# Fitting a nanobody to a YolD-like family protein

This site on a YolD-like family protein from Thermoactinomycetaceae mixes nonpolar and aromatic side chains with acids and exposed backbone. A nanobody must cover the oily surfaces while supplying partners for the polar groups it shields from water.

Target sequence: MLAASFHKWYETQRHNMVTNRPAATYHPPARDEDERQYMTFLLEESYELQKPVIVIYAGKYSPLQFYGRIKKIHPYEEWFIMANGEWKKKITFDQLIEVDPL

Starting nanobody: EVQLVESGGGLVQPGGSLRLSCAASGFTFDNNVMSWVRQAPGKGLEWVATITGRKGFQDYVDSVKGRFTISRDNAKKSLYLQMNSLRAEDTAVYYCAKHFPNYASRFSRGQGTLVTVSS

Here is the predicted structure of the unmutated complex.
């Protein structure tokens, strides 16, 4: 599935969207140092190879996903930027739950 | 066309169990993050549980941890919610939800299936 095909499919589906805003905020499970190191390796691999991944991150109310490529990693400020066509998302390392390298 | 069809709801007494099912079509099910959300009468949507497509990460809202189990069968393109030790506050319409890849707080959902927990 190509990134451009994903974007067009997404635009087709958007009118069916429902915003989920539950009362309680979501707090993701803690990740140990080995899990964090492996996820960092996968982010760096995606960045270097420009290889798309699925990132699962903590949204305000639930786990959320972003499919795309890593465009920038800022290790000092502890965030990275993903992109998929015109869509961009800044995700902090504290939000990071899982990286699926596909 | 994305289609999500929930089933398995019904009337059950407190302490009882139900298993909800969701049949999915029109998208690549295996890679997609799936969730259950619910809406109690007169209230907004509440996130219940999430399962990822490949690595199997699962998480639940605190009020259902230990009682509910989310699962999926990728061969059948189906999502499940096993609900045990049901309580009156679990009464809601339950929706199978497909997350959009890039629109973090939005999802597609089916028509829902009603779960009523009443003594």
């Amino acid at each position: 599935m190509l990134a451009a095909s994903f974007h067009k499919w997404y635009e087709t589906q958007r009118h069916n969207m429902v915003t989920n805003r539950p009362a309680a905020t979501y707090h993701p499970p803690a990740r140990d140092e080995d899990e964090r190191q492996y996820m960092t390796f996968l982010l760096e691999e995606s960045y270097e190879l420009q290889k798309p991944v699925i990132v699962i991150y903590a949204g305000k109310y639930s786990p959320l996903q972003f499919y795309g490529r890593i465009k920038k990693i800022h290790p000092y400020e502890e965030w990275f930027i993903m992109a998929n066509g015109e869509w961009k998302k800044k995700i902090t390392f504290d939000q990071l739950i899982e990286v699926d390298p596909l | 066309e994305v289609q999500l069809v929930e089933s398995g709801g019904g009337l059950v007494q407190p302490g009882g169990s139900l298993r909800l099912s969701c049949a999915a079509s029109g998208f690549t099910f295996d890679n997609n993050v799936m969730s259950w959300v619910r809406q109690a009468p007169g209230k907004g949507l509440e996130w219940v549980a999430t399962i990822t497509g490949r690595k199997g990460f699962q998480d639940y809202v605190d009020s259902v941890k230990g009682r509910f189990t989310i699962s999926r069968d990728n061969a059948k393109k189906s999502l499940y919610l096993q609900m045990n030790s049901l309580r009156a506050e679990d009464t809601a319409v339950y929706y199978c939800a497909k997350h959009f890849p890039n629109y973090a707080s939005r999802f597609s959902r089916g028509q829902g299936t009603l779960v009523t927990v009443s003594s």

All structures here are modelled, and all effects on binding are computed from them rather than measured.

Numbering runs sequentially along each chain, without an antibody scheme. Target residues are labelled as such; all others belong to the nanobody, whose binding loops are CDR1, CDR2 and CDR3. Each mutant is made from and compared with the incumbent, the best design so far, and its replacements carry forward only if it takes that place.

## Across the binding loops

Q: Asp59 in CDR2 hydrogen-bonds to target Tyr26, while Gly26 in CDR1 and Arg106 in CDR3 lack steady partners. What does G26I/D59N/R106Y do?

A: The mutant ranks far worse and cannot be placed reliably on the target. Losing the charge beside target Tyr26 may matter, but no replacement is isolated.

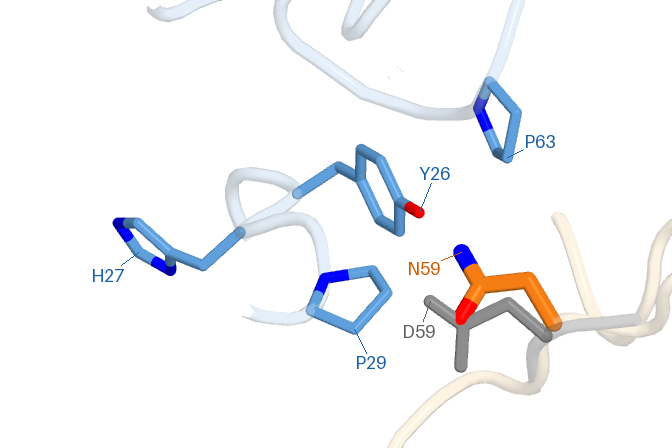
D59N near target Tyr26 and Pro63, with the old side chain gray, the new one orange and target residues blue. Dashes in these pictures mark polar contacts in a single prediction; a bond that most other predictions lack is treated as absent in the text.

Q: In CDR3, His99 makes a backbone hydrogen bond with target Gln65, and Ala104 grazes target Tyr57 and Leu64. How does changing both along with Asp59, in D59M/H99L/A104M, fare?

A: Predicted binding is reduced, and the pose is uncertain. Methionine cannot reproduce aspartate's hydrogen bonding, which is one possible cause.

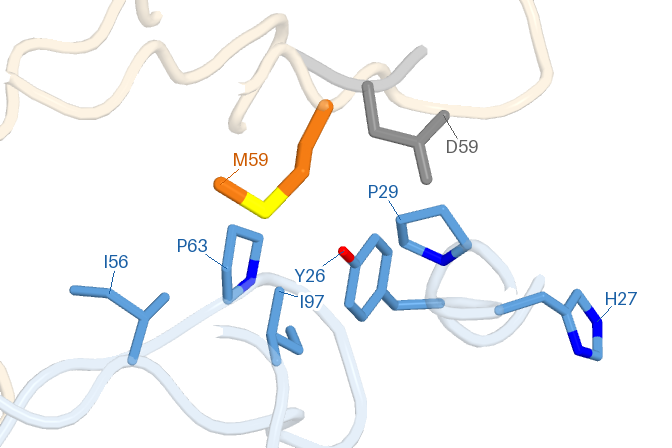
D59M beside target Tyr26, Pro63 and Ile97.

Q: Arg54 in CDR2 forms a salt bridge with target Asp100. In CDR3, Asn102 touches target Phe66, Asn84 and Trp87, and Tyr103 shares that tryptophan. What follows from R54I/N102R/Y103V?

A: It scores far below the incumbent, with no dependable pose. Removing both a charge pair and an aromatic contact plausibly contributes.

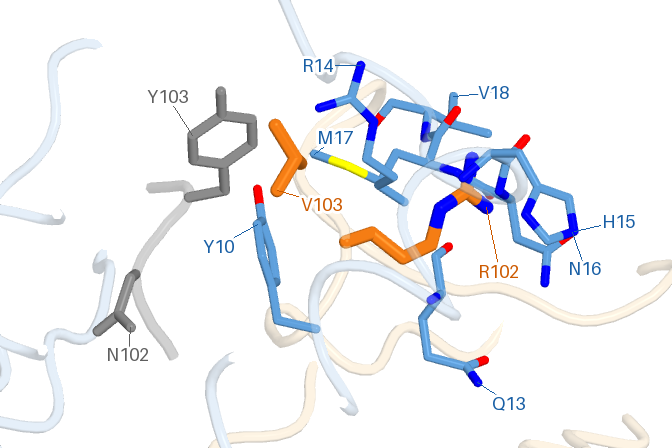
N102R/Y103V with target Tyr10, Arg14 and Met17.

Q: Asn31 in CDR1 brushes target Ile54, Tyr103 rests on target Trp87, and Phe107 in CDR3 has no steady partner. What about N31V/Y103N/F107Y?

A: This mutant ranks better and becomes the incumbent. Val31 meets target Leu102, Asn103 only skims target Trp87, and Tyr107 stays unengaged. The new nonpolar contact may explain the gain, though the replacements are not separated.

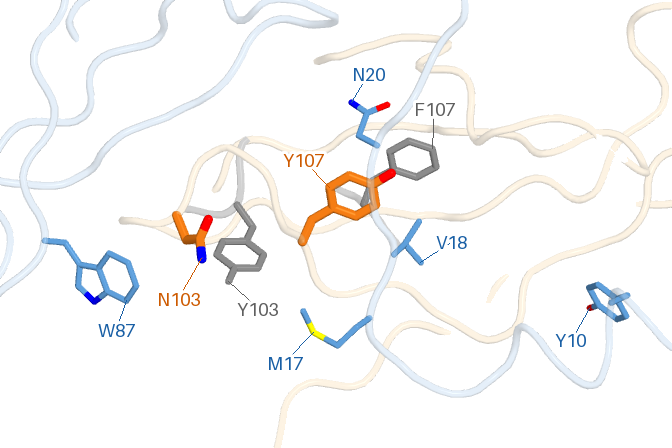
Y103N/F107Y with target Tyr10, Met17 and Trp87.

Q: Arg54 holds target Asp100 and Leu102, Phe57 in CDR2 lies against target Pro29, Arg31, Pro63 and Ile97, and Ser105 in CDR3 grazes target Val18. How does R54P/F57Y/S105R compare?

A: The modelled interaction gets much weaker, and no clear arrangement emerges. Proline removes the charge and restricts the backbone, either of which could unsettle CDR2.

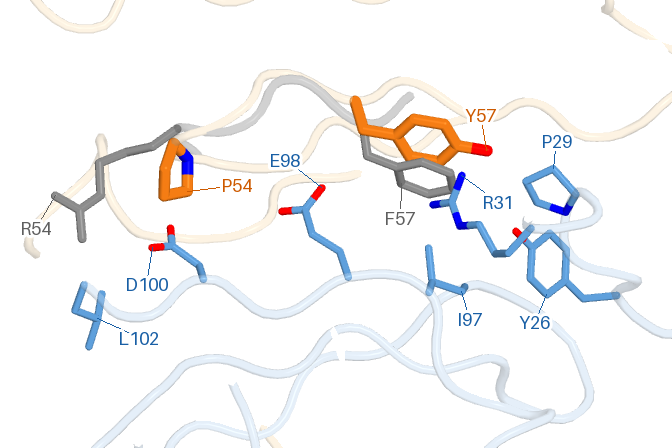
F57Y and R54P near target Pro29, Ile97 and Asp100.

## The strand around target Gln65 and its flanks

Q: Val33 in CDR1 touches target Ile56 and Gln65, with a backbone hydrogen bond to the latter. What does V33L change?

A: Predicted binding is improved, and Leu33 is kept. It preserves the bond and reaches target Leu64 in place of Ile56. As the pose shifts, Lys55 meets target Asp100 and Arg54 loses a hydrogen bond to target Leu102. The longer side chain probably fits this strand better.

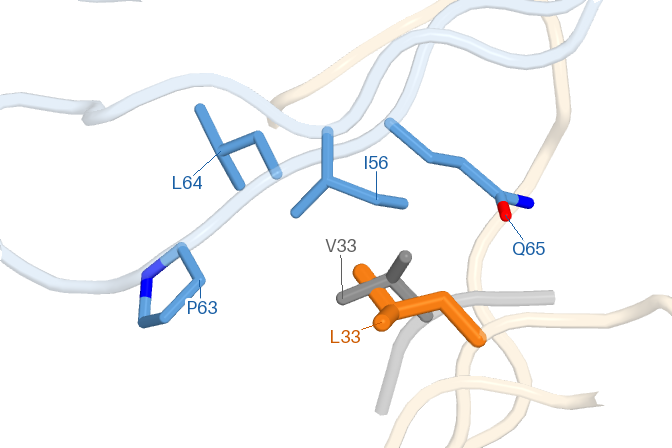
V33L among target Ile56, Leu64 and Gln65.

Q: The ring of Phe57 now sits against target Pro29, Pro63 and Ile97. What happens with F57M?

A: The mutant ranks worse. Met57 retains only target Ile97, and the pose moves, parting Lys55 from target Asp100. A flexible chain apparently covers the prolines less well than a flat ring.

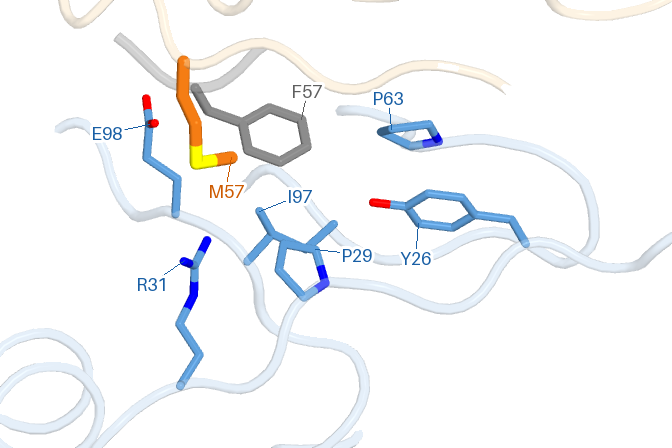
F57M beside target Pro29, Pro63 and Ile97.

Q: Arg106 has no lasting contact with the target. How does R106T fare?

A: Predicted binding is essentially unchanged, so the incumbent stays. Although the pose shifts, Thr106 also finds no partner, which likely explains the indifference.

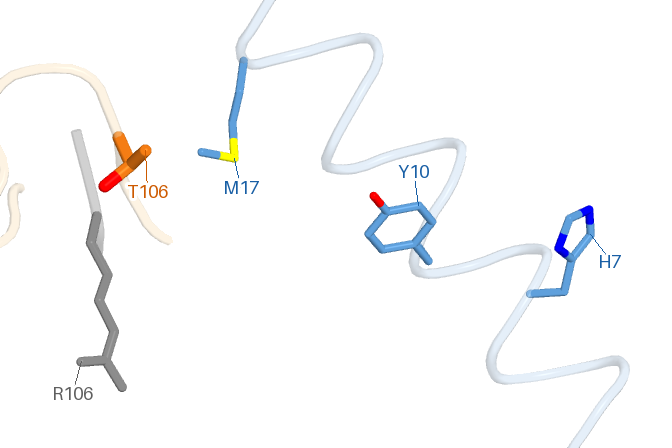
R106T with target His7, Tyr10 and Met17.

Q: Arg54 pairs with target Asp100, Asn102 leans on target Trp87, and Ser105 is now free. What does R54N/N102L/S105Y do?

A: It ranks far worse, without a trustworthy pose. Neutral asparagine cannot keep the salt bridge, though the CDR3 replacements could also be responsible.

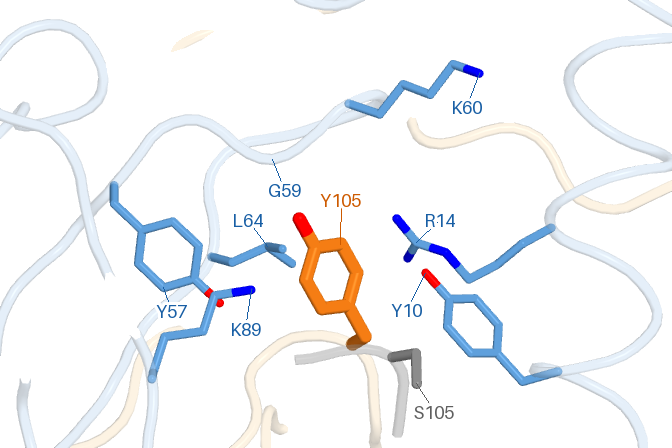
S105Y with target Tyr57, Lys60 and Leu64.

Q: Thr52 in CDR2 contacts target Ile56 and Glu98, Asp59 bonds to target Tyr26, and Asn103 skims target Trp87. What comes of T52H/D59R/N103T?

A: Predicted binding is greatly reduced, and the placement is unresolved. Reversed charge at position 59 and crowding at 52 are both plausible causes.

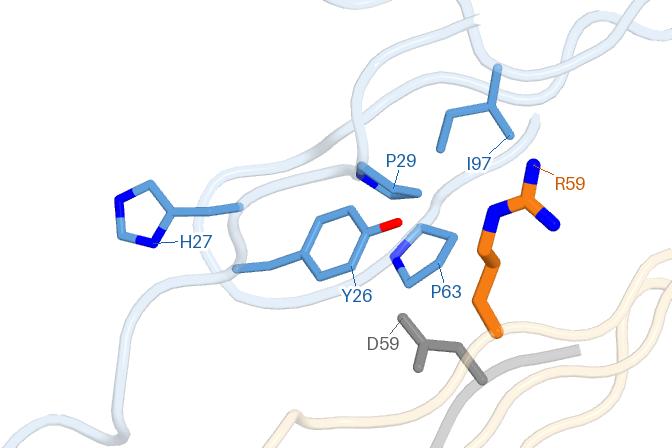
D59R near target Tyr26, His27 and Pro63.

Q: Asn32 in CDR1 hydrogen-bonds to target Gln65, while Thr52 and Asn103 keep the contacts just described. How does N32M/T52K/N103H compare?

A: It scores below the incumbent. Lys52 gains salt bridges with target Glu98 and Asp100, and His103 settles against target Trp87. However, Met32 loses the hydrogen bond, and in the shifted pose Lys55 leaves those same acids. The new bridges may simply displace useful contacts.

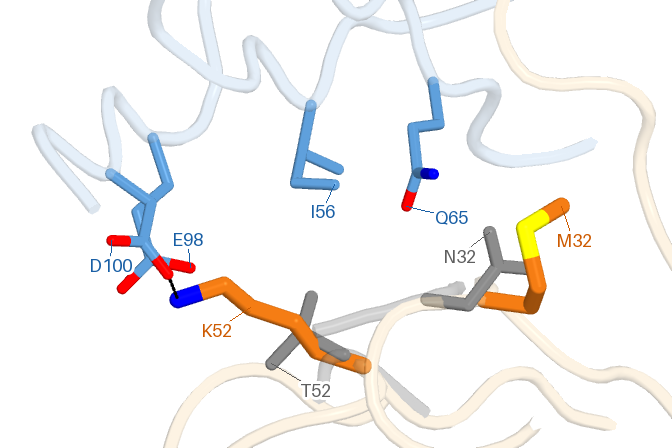
T52K and N32M with target Gln65, Glu98 and Asp100.

Q: Leu33 lies along target Leu64 and Gln65, Phe57 covers target Pro29, Pro63 and Ile97, and Ser108 in CDR3 is unengaged. What about L33N/F57Y/S108M?

A: The modelled interaction gets far weaker, leaving no reliable contacts to inspect. Added polarity at positions 33 and 57 may suit their largely nonpolar surroundings poorly.

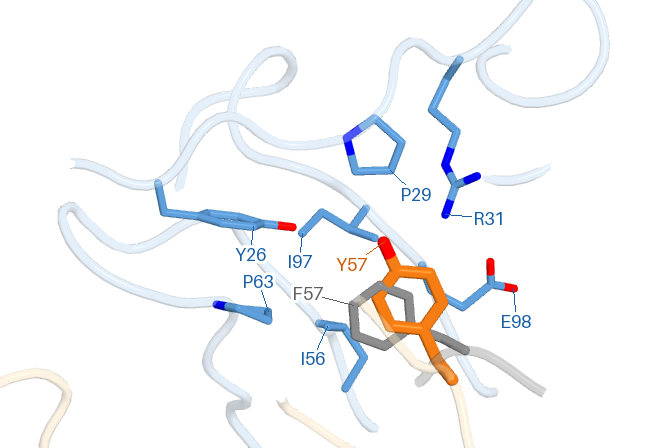
F57Y among target Pro29, Pro63 and Ile97.

## CDR3 and the edge of CDR2

Q: In CDR3, Phe100 brushes target Gln65, and Tyr107 now touches target Phe6. What does F100D/Y107F do?

A: The mutant scores above the incumbent and replaces it, restoring the original Phe107. Neither new residue has a steady partner. In the altered pose, Val31 gains a backbone hydrogen bond with target Gln65 and His99 meets target Leu64, while Asn32 and Pro101 lose hydrogen bonds. These contacts do not clearly explain the gain.

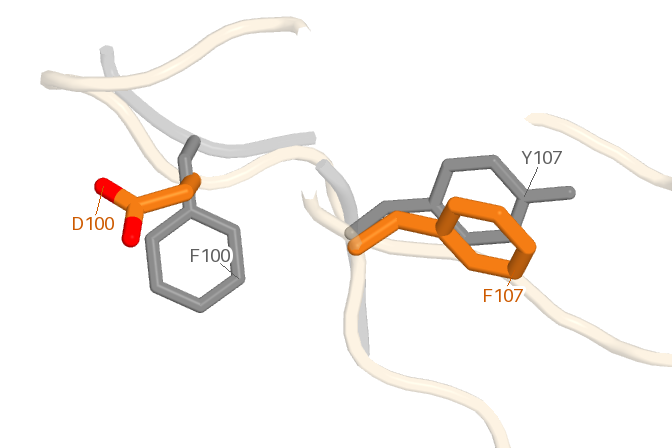
Y107F and F100D, with no target residue near enough to draw.

Q: Asp59 still hydrogen-bonds to target Tyr26. What is the effect of D59F alone?

A: Predicted binding is sharply reduced. Phe59 leaves the tyrosine for target Pro63 and Ile97, and Phe57 loses target Pro29 and Pro63 as the pose moves. The new ring seems to sacrifice a polar anchor while competing with its neighbour.

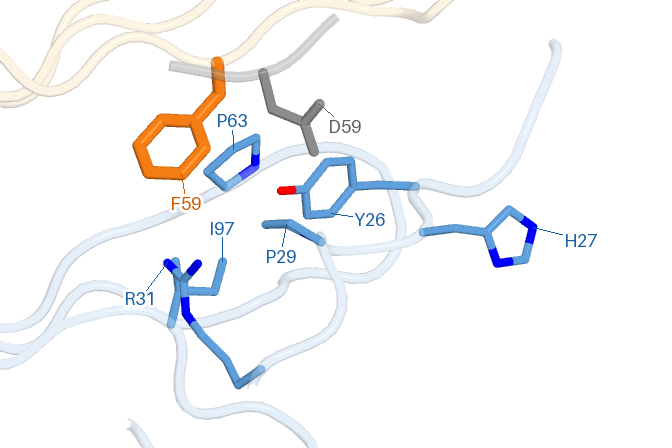
D59F with target Tyr26, Pro63 and Ile97.

Q: Gly56 in CDR2 and Arg106 lack steady partners, and Pro101 in CDR3 lightly touches target Gln65 and Phe66. How does G56R/P101L/R106A fare?

A: The modelled interaction gets stronger, and all three replacements carry forward. In a shifted pose, Leu101 nestles against target Ile54 and Tyr67, bonding backbone to backbone with the latter. Ala106 meets target Phe6, while Arg56 only grazes target Glu98. Better nonpolar packing by CDR3 is a reasonable inference, but credit cannot be divided.

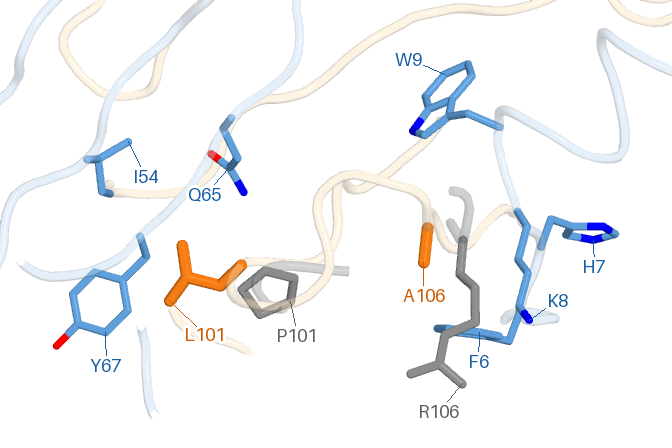
P101L/R106A with target Phe6, Ile54 and Tyr67.

## The patch around target Pro63

Q: Asp59 keeps its bond to target Tyr26 in this incumbent. What does D59M do by itself?

A: It ranks far worse. Met59 trades that bond for contact with target Pro63 and Ile97, and Phe57 loses target Pro63. As with phenylalanine, nonpolar contact appears to be a poor substitute here.

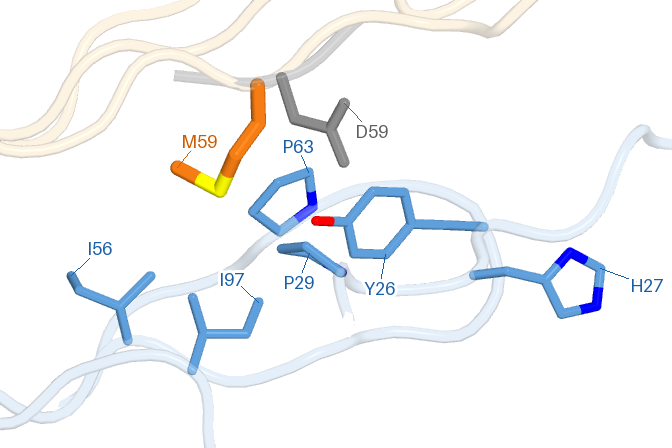
D59M near target Tyr26, Pro63 and Ile97.

Q: Leu33 now touches target Ile56, Leu64 and Gln65. What follows from L33M?

A: The mutant scores about level with the incumbent, so leucine stays. Met33 keeps these contacts and adds target Pro63, but the nanobody's Asp100 loses a backbone hydrogen bond with target Gln65. Gain and loss may cancel.

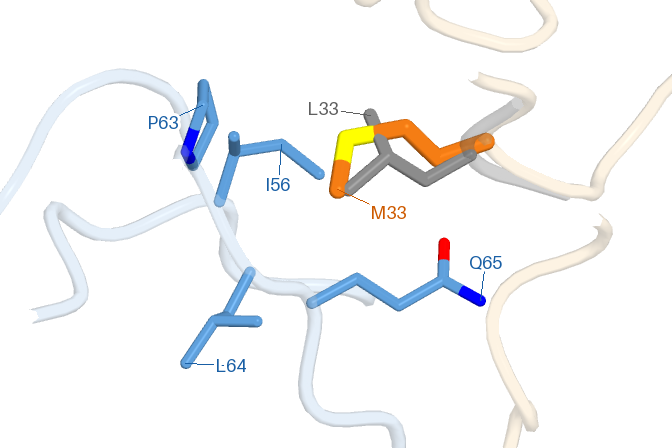
L33M among target Ile56, Pro63, Leu64 and Gln65.

Q: Leu33 sits by target Gln65, Arg54 pairs with target Asp100, and Asp59 bonds to target Tyr26. How does L33Y/R54G/D59F compare?

A: It scores far below the incumbent and has no settled pose. D59F was very costly alone, so the effects of the bulky tyrosine and the missing arginine cannot be judged.

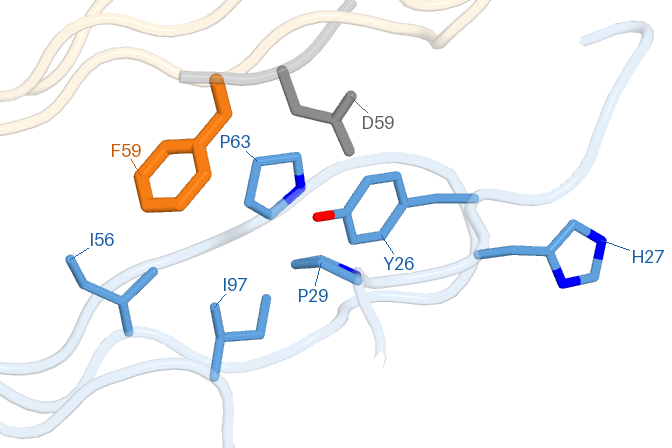
D59F beside target Tyr26, Pro29 and Pro63.

Q: Phe57 covers target Pro29, Pro63 and Ile97. Phe107 now lies along target His7, Lys8 and Trp9, with a backbone bond to the histidine. What does F57T/F107Y do?

A: Predicted binding is reduced. Thr57 exchanges its packing for a hydrogen bond to target Glu98, and Tyr107 touches only target His7, without the backbone bond. Losing the ring at 57 probably contributes, as with F57M, but position 107 may too.

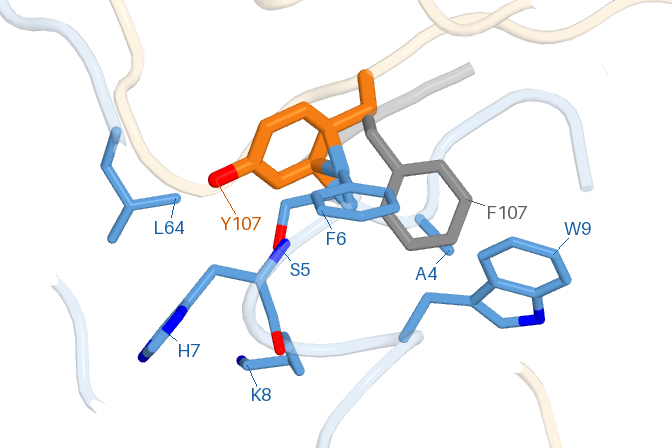
F107Y with target His7, Lys8 and Trp9.

## The whole interface

The best design is the incumbent produced by G56R/P101L/R106A. It carries N31V/V33L/G56R/F100D/P101L/Y103N/R106A, ranks far better than the start, and has a confidently predicted interface.

Final sequence: EVQLVESGGGLVQPGGSLRLSCAASGFTFDVNLMSWVRQAPGKGLEWVATITGRKRFQDYVDSVKGRFTISRDNAKKSLYLQMNSLRAEDTAVYYCAKHDLNNASAFSRGQGTLVTVSS

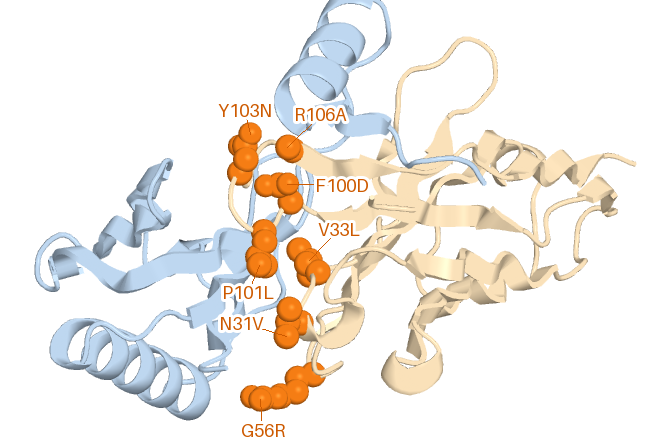
The final complex, with the target pale blue, the nanobody pale orange and side chains that differ from the start as orange spheres.

In CDR2, the predictions most clearly favor aspartate at 59 for target Tyr26 and phenylalanine at 57 for target Pro29, Pro63 and Ile97. Arginine at 54, facing target Asp100, also seems worth keeping, although it is never replaced alone.

Along the target strand bearing Gln65 and Tyr67, they favor leucine or methionine at 33, amid backbone hydrogen bonds from CDR1 and CDR3. Combined replacements give less direct support for nonpolar Val31 and Leu101 around target Ile54, and for Ala106 and Phe107 along the target's N-terminal segment.

The predictions argue against large nonpolar residues at 59 and against removing the ring at 57. Extra salt bridges or packing also deserve caution when they displace contacts that a neighbour already makes.